# Reading a minibinder interface on a putative pre-16S rRNA nuclease

The binder covered a surface made of an exposed, partly hydrophobic loop, the strand following it and the neighbouring helices. That surface belonged to a putative pre-16S rRNA nuclease from Bacillota, and the binder was a helical miniprotein of 65 residues. All structures and effects here came from computation, and none was measured experimentally.

Target sequence: MQRKMGIDYGDKRIGIALTDALCIISSPYEVYQNKGIDDAISHIASLVKEYNVCEIAMGLPVNMDGTEGERAILHREIGEKIAIQTGVKVFYIDERLTSAEAEEILISSGVRREKRKELIDKISAQIILQTHIESKRGL

Starting binder: QLSEEEKKELRKKYDEYAKELKEKNPEAYESAKKTREEMEKRGMFEYKSEYGLKFYIKAFKRALQ

Backbone model:
């Protein structure tokens, strides 16, 4: 029984999501305070081991024109370090699509604008991970 | 904001999909339920929230395909 993990890496906070053991649904797990890259990778590695994670979906902040700027390159470097540390494959998920989906879900659910900004931090990793597992289920 | 009638309809739809998944694939249903309960205990998620039910409805629909 192996779970999948989603990561929304931010300068101040890191969103972490986990699936159930059969990868039916993603759920928010934690919003971790970012104390630096080495600490973040160590924390993620401990969770990968604790929850028997078999793969990771990491958000990739692509520029609106589809190019990868310095932030996207940094996220790939962090993801590669996570892959080396954990032995788990990291997949990169275009955040332009997940950001739009997150907003649409919250609006269609009737969530007020003030609440949407608050909830996005909590659910961004969940949306990244759900997008990843749903693309894989297209088989 | 969703009205009370809209929330009730969303919950009914969730119950219908949950019942169908439980019948057709009980292992998938129990796996999702167990993780939902774990994350609720951690205070990270309330599945009956305005967005949680929609999220589960989408996931259950895909699991039934």
């Amino acid at each position: 029984m192996q779970r999948k993990m989603g990561i929304d890496y931010g300068d101040k906070r890191i969103g972490i999501a986990l699936t159930d053991a059969l990868c039916i649904i993603s759920s928010p797990y934690e919003v971790y305070q970012n104390k630096g890259i080495d600490d973040a990778i160590s924390h993620i590695a401990s969770l990968v081991k604790e929850y028997n994670v078999c793969e990771i979906a990491m958000g990739l902040p692509v520029n609106m024109d589809g190019t990868e700027g310095e932030r996207a390159i940094l996220h790939r470097e962090i993801g590669e370090k996570i892959a080396i540390q954990t032995g788990v494959k990291v997949f990169y998920i275009d955040e332009r699509l997940t950001s739009a989906e997150a907003e649409e879900i919250l609006i269609s659910s009737g969530v007020r604008r003030e609440k949407r900004k608050e909830l996005i931090d909590k659910i961004s990793a969940q949306i990244i991970l759900q997008t990843h597992i749903e693309s894989k289920r297209g088989l | 904001q969703l009205s009370e009638e809209e929330k009730k309809e969303l919950r009914k739809k969730y119950d219908e999909y949950a019942k169908e998944l439980k019948e057709k694939n009980p292992e998938a249903y129990e796996s999702a339920k167990k993780t939902r309960e774990e994350m609720e205990k951690r205070g990270m998620f309330e599945y009956k929230s305005e967005y949680g039910l929609k999220f589960y409805i989408k996931a259950f629909k895909r699991a039934l395909q």

The binder's second helix lay along the target from Asp20 to Tyr29, while its third helix reached from target Ser109 past Ile25 to Glu134. Each variant was made from the incumbent, meaning the best design so far, and compared with it.

## The second and third helices

K58F made predicted affinity decrease sharply. Binder Lys58, on the third helix, had formed a salt bridge with target Glu101, and the phenylalanine version could not be placed reliably. A large apolar ring may have suited this charged neighbourhood poorly, though there were no dependable new contacts to confirm that.

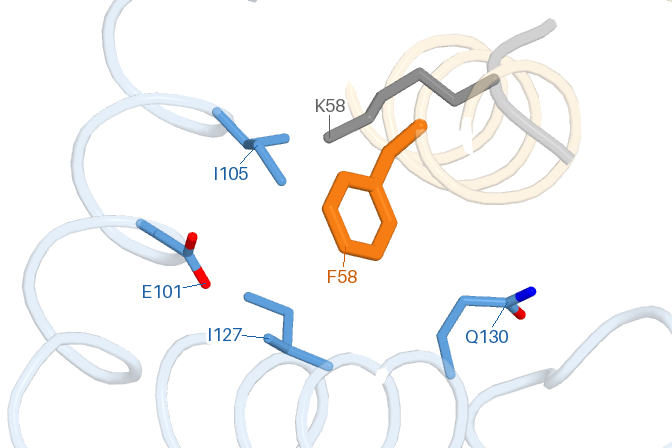
K58F beside target Glu101, Ile105, Ile127 and Gln130, with the old side chain gray, the new one orange and target residues blue. In every panel, a dashed line is a polar contact in that particular model; the discussion ignores those that don't recur across predictions.

With R42M, computed binding went down. Arg42, on the binder's second helix, had rested against target Tyr29 and hydrogen bonded to both its backbone and its side chain. Methionine touched target Pro28 instead, and the whole binder shifted. Its side chain cannot donate hydrogen bonds, so the edit probably removed an anchor to the strand.

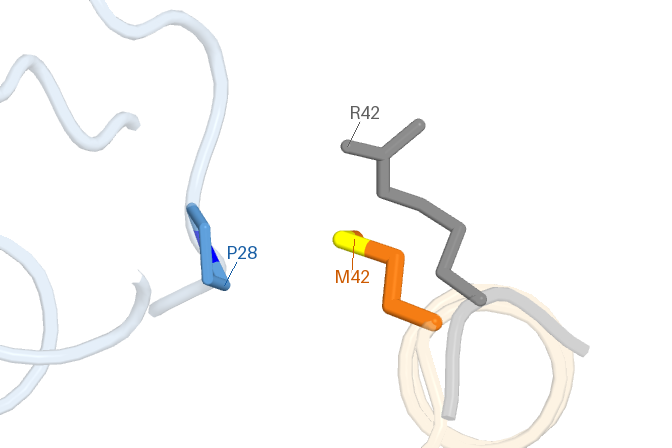
R42M near target Pro28, with the old binder laid onto the new pose.

S31R+F55N brought a large decrease in predicted affinity. Binder Ser31 had hydrogen bonded to target Asp20 and the backbone of Ala21 and Leu22, while binder Phe55 had lain against target Ile25, Gln126, Ile127 and Gln130. No trustworthy arrangement emerged for the variant. Arginine may have crowded the loop, and asparagine may have covered too little surface, but the effects could not be separated.

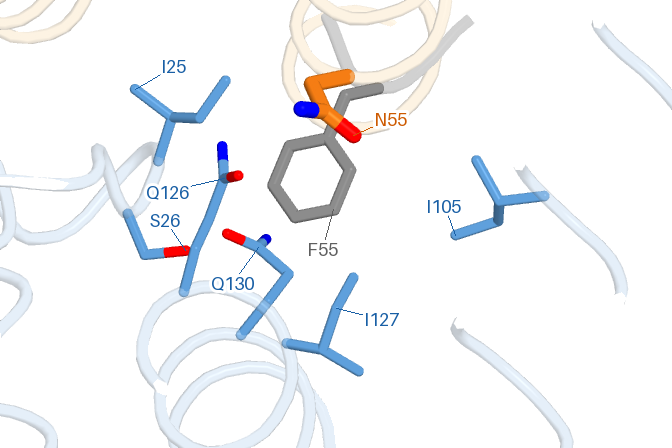
F55N among target Ile25, Gln126, Ile127 and Gln130, with the variant laid onto the earlier design's pose.

Computed binding went down for F45Q+Y56I. Phe45, in the binder's connecting loop, had covered target Pro28, and binder Tyr56 had leaned on target Ile25. The variant's position on the target was uncertain. Aromatic rings fit well against proline and branched aliphatic side chains, so losing either ring could have mattered.

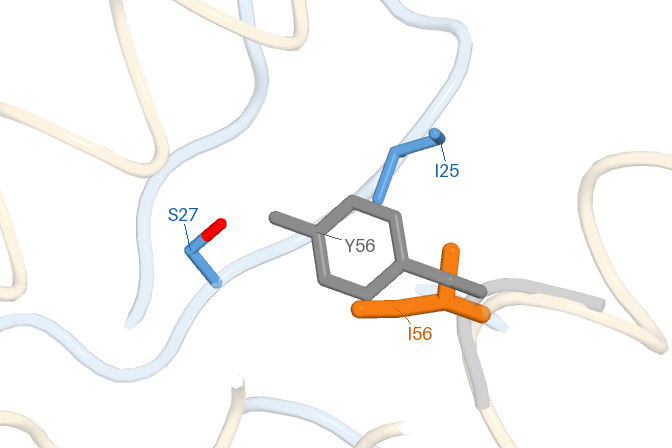
Y56I next to target Ile25 and Ser27.

## The third helix against the target's helices

Y51L decreased predicted affinity, leaving the starting design as the incumbent. Binder Tyr51 had filled a hydrophobic patch formed by target Leu106, Leu119 and Ile123, whereas leucine reached only Ile105. Other contacts also dropped away, including that of binder Phe55 with target Ile25. The patch apparently needed the reach and breadth of a ring as well as hydrophobicity.

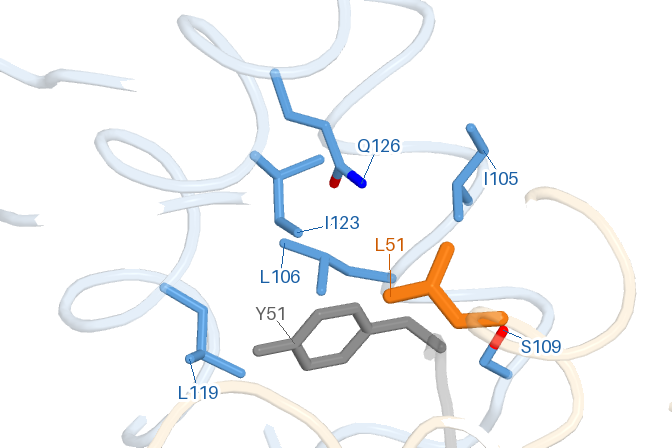
Y51L with target Ile105, Leu106, Leu119 and Ile123.

With E50S+R62N, computed binding went up, and this variant became the incumbent. Binder Ser50 touched target Ser109, as the glutamate had. Farther along the helix, binder Arg62 had hydrogen bonded to the backbone of target Glu134; asparagine gave up that bond but stayed against Glu134 and also met target Leu139. Shorter polar side chains may have fitted these edges more easily, although neither edit was tested alone.

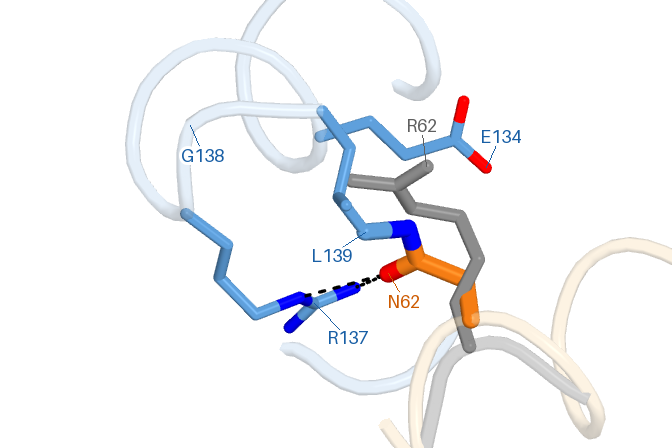
R62N beside target Glu134, Arg137 and Leu139.

Y51F+K58H left predicted affinity essentially unchanged, and the incumbent stayed. Binder Phe51 kept the tyrosine's contacts in the incumbent, with target Ile105, Leu106 and Ile123, and touched Gln126 without the former hydrogen bond. Binder Lys58 had formed salt bridges with target Glu101 and Glu134, whereas histidine hydrogen bonded to Glu134. Unless the edits offset each other, the ring mattered more than the hydroxyl at position 51, and another polar donor could serve at 58.

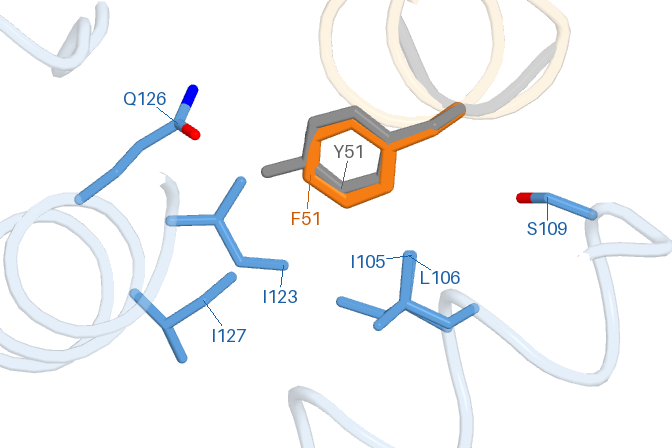
Y51F among target Ile105, Leu106, Ile123 and Gln126.

F55E sent computed binding down. Binder Glu55 hydrogen bonded to target Gln126 but gave up the ring's broad contact with target Ile25, Gln126, Ile127 and Gln130. The salt bridge from binder Lys58 to target Glu101 also disappeared, and new contacts near the binder's C-terminus did not compensate. Placing a charge on this partly apolar surface was probably costly.

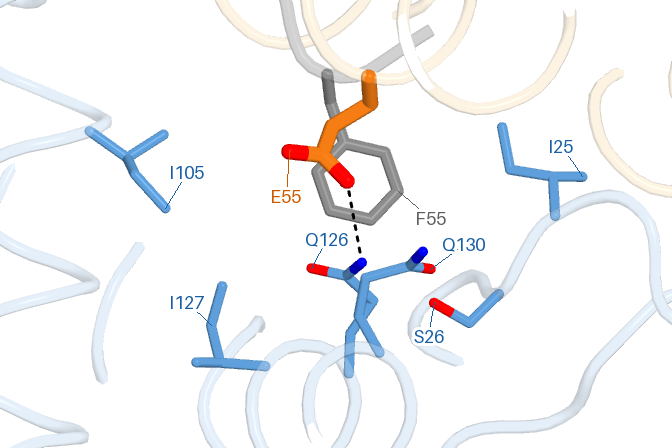
F55E facing target Ile25, Gln126, Ile127 and Gln130.

Predicted affinity increased with K54N, which was carried forward. Binder Lys54 had simply rested against target Ser108 and Ser109 in the incumbent. Asparagine hydrogen bonded to the backbone of Ser108 and to Ser109, and the backbone of binder Ser50 gained a bond to Ser109 too, although binder Asn62 lost touch with target Leu139. The short amide seems to have matched the small polar groups at this end of the target helix.

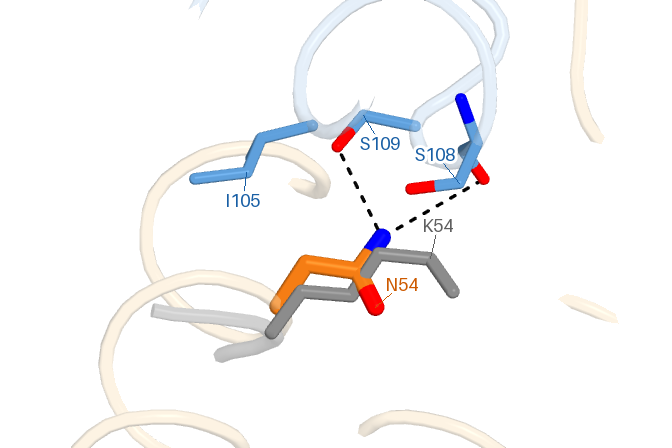
K54N alongside target Ile105, Ser108 and Ser109.

## Around the target's Ile25 loop

A32W+M44I made computed binding go up, and both edits entered the incumbent. Binder Ala32 had only grazed target Asp20 and Ile25, whereas tryptophan settled against Ile25, as did binder Phe60. In the binder's connecting loop, Met44 had touched target Pro28, Tyr29 and Glu30, and isoleucine kept only Glu30. Binder Ala28 drew away from target Ile24, and binder Phe55 from target Ile25 and Ile127. New aromatic cover for Ile25 is a plausible explanation, but the gain belongs to the pair.

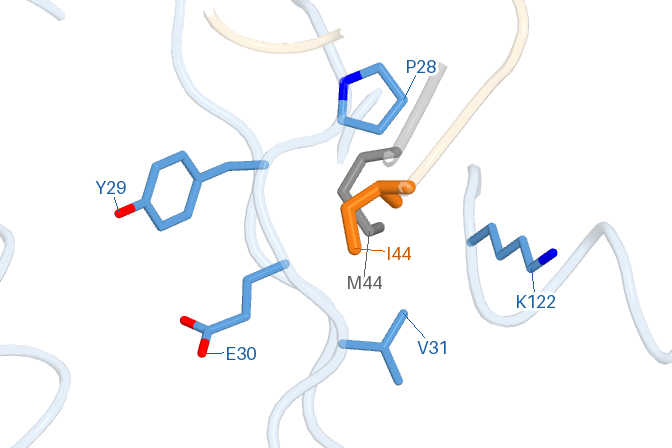
M44I near target Pro28, Tyr29 and Glu30.

For F55Y+A63V, predicted affinity decreased. Binder Tyr55 kept the phenylalanine's contacts with target Gln126 and Gln130, reached Ile127 and added hydrogen bonds to Ser26 and Gln130. Binder Val63 met target Ile24 and Ile25, where alanine had made little contact. However, binder Tyr51 lost its contact with target Ile105 and its bond to Gln126, and binder Asn62 traded a bond to target Glu134 for one to Arg137. The extra bulk may have unsettled the helix despite the local gains.

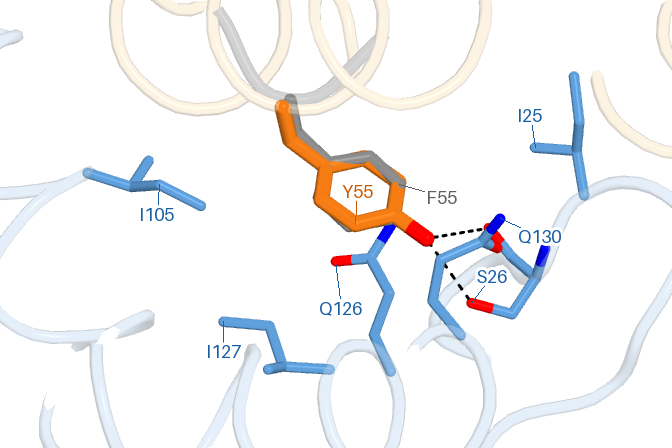
F55Y with target Ser26, Gln126, Ile127 and Gln130.

## The N-terminus and the contacts along the target's loop and strand

Computed binding went down with L2T. Leu2, in the binder's N-terminal tail, had lain against target Ser109 and Gly110, while threonine made no lasting contact. The shorter, more polar side chain probably could not hold the tail against this edge of the site.

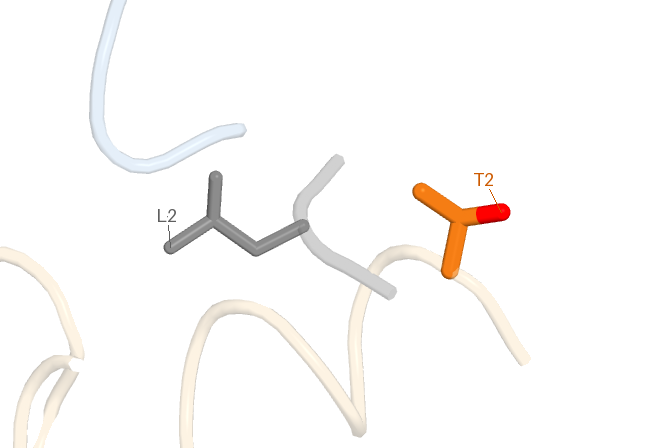
L2T, with the old binder laid onto the new pose and no target residue close enough to draw.

R42N+N62H produced a decrease in predicted affinity. Binder Asn42 preserved the hydrogen bond to the backbone of target Tyr29 but lost arginine's other interactions with that residue. Binder His62 stayed against target Glu134, no longer bonding to it or touching Leu139, and bonded to target Arg137 instead. A weaker hold on Tyr29 would agree with R42M, although the histidine may have contributed.

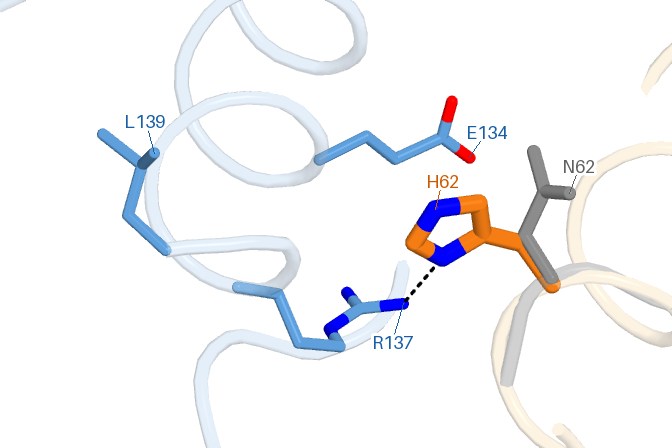
N62H beside target Glu134, Arg137 and Leu139.

With A28F+R42I, computed binding went down steeply. Binder Phe28 reached target Ile24 and Ile25, where alanine had scarcely met the loop, and binder Ile42 touched target Tyr29 without arginine's hydrogen bonds. Binder Ser31 also lost its bonds to the backbone of target Ala21 and Leu22. The second helix thus appears to have loosened at both the loop and the strand, which added hydrophobic contact did not repay.

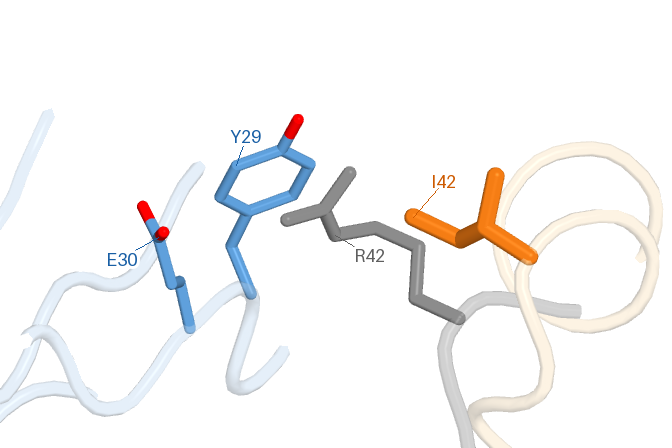
R42I against target Tyr29 and Glu30.

E27K+A28M decreased predicted affinity. Binder position 27 only brushed target Leu22 with either charge, while binder Met28 made firmer contact with target Ile24 than alanine had. Farther away, binder Ile44 gained contact with target Tyr29, and binder Asn62 switched its hydrogen bond from target Glu134 to Arg137. These contacts did not clearly explain the decline.

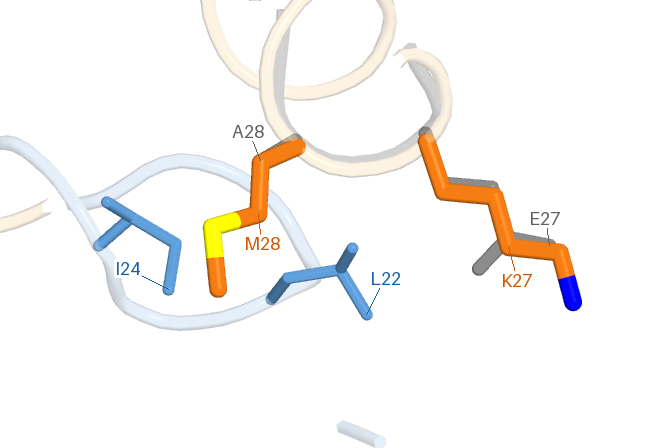
E27K+A28M near target Leu22 and Ile24.

Predicted affinity decreased greatly with R42E+Y56I. Binder Glu42 kept none of arginine's hold on target Tyr29 and found no stable partner, while binder Ile56 only skimmed target Ile25, which the tyrosine had covered. Binder Ile44 also lost target Glu30. Glutamate cannot replace arginine as a donor and may have been repelled by Glu30, though the missing ring could share the blame.

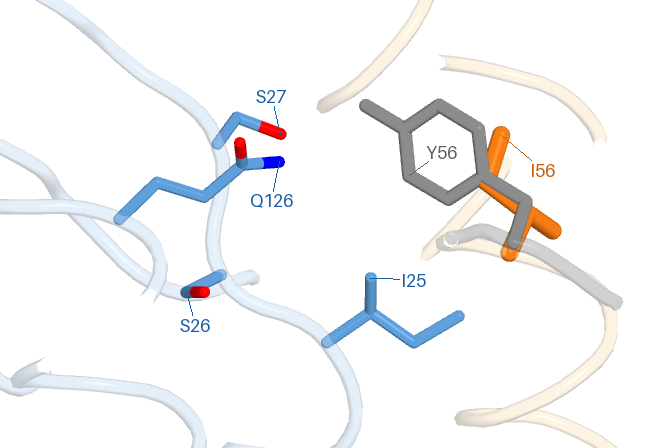
Y56I with target Ile25, Ser26, Ser27 and Gln126.

Q1M+R42I drove computed binding far down. Binder Gln1 had touched target Arg112, whereas methionine formed a hydrogen bond between its own backbone and that of target Gly110. Binder Ile42 again touched target Tyr29 without bonding to it, and binder Ile44 moved from target Glu30 to Tyr29. Given the other replacements at position 42, losing arginine was the likelier cause, but Q1M was not tested separately.

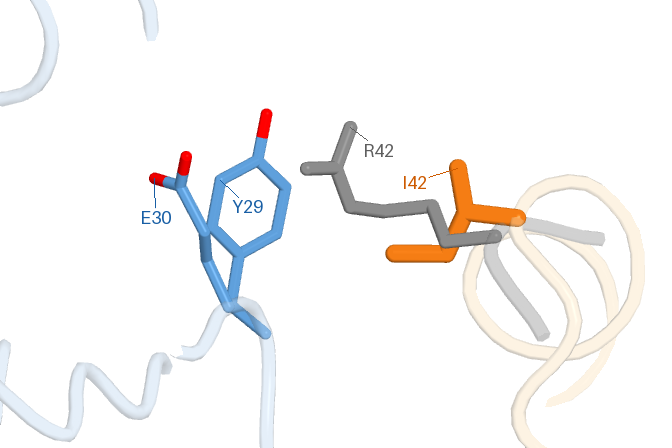
R42I beside target Tyr29 and Glu30.

## The interface as a whole

The best design was the incumbent established by A32W+M44I. It carried A32W+M44I+E50S+K54N+R62N, and its predicted affinity was far above that of the starting binder.

Final binder: QLSEEEKKELRKKYDEYAKELKEKNPEAYESWKKTREEMEKRGIFEYKSSYGLNFYIKAFKNALQ

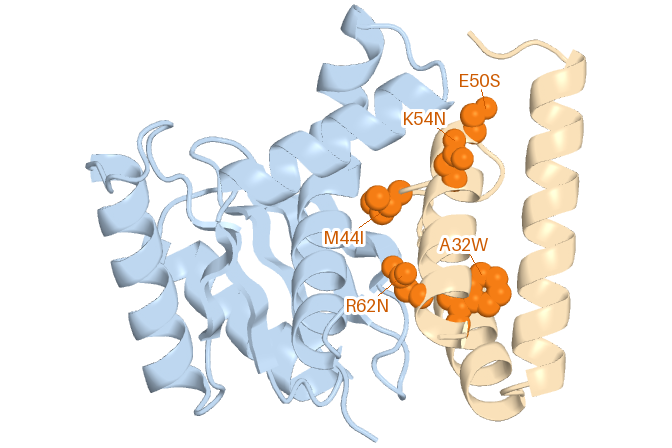
The whole final complex, with the target pale blue, the binder pale orange and side chains that differ from the start shown as orange spheres.

The predictions favor a binder that combines aromatic cover of the target's hydrophobic patches with well-placed hydrogen bonds. Binder position 51 appears to need a ring against target Ile105, Leu106 and Ile123, with tyrosine or probably phenylalanine serving. Phenylalanine was preferred at binder position 55, against target Gln126 and Gln130. In the best model, binder Trp32, Tyr56, Ala59 and Phe60 surrounded target Ile25, binder Phe45 covered target Pro28, and binder Leu2 lay beside target Ser109 and Gly110.

Among the polar contacts, the predictions most consistently favor binder Arg42 against target Tyr29, since every variant that replaced it fared worse. They also favor a short amide at binder position 54, facing target Ser108 and Ser109. The case for a small hydrogen-bonding residue at binder position 31, and for Ser50, Asn62, Trp32 and Ile44, rests on paired edits.

The computed results argue against phenylalanine at binder position 58, leucine at 51, glutamate at 55 and threonine at 2, and more tentatively against extra bulk at 28 or isoleucine at 56. On this surface, a new contact should be weighed against what it displaces, especially at target Tyr29 and the hydrophobic patch beneath binder Tyr51.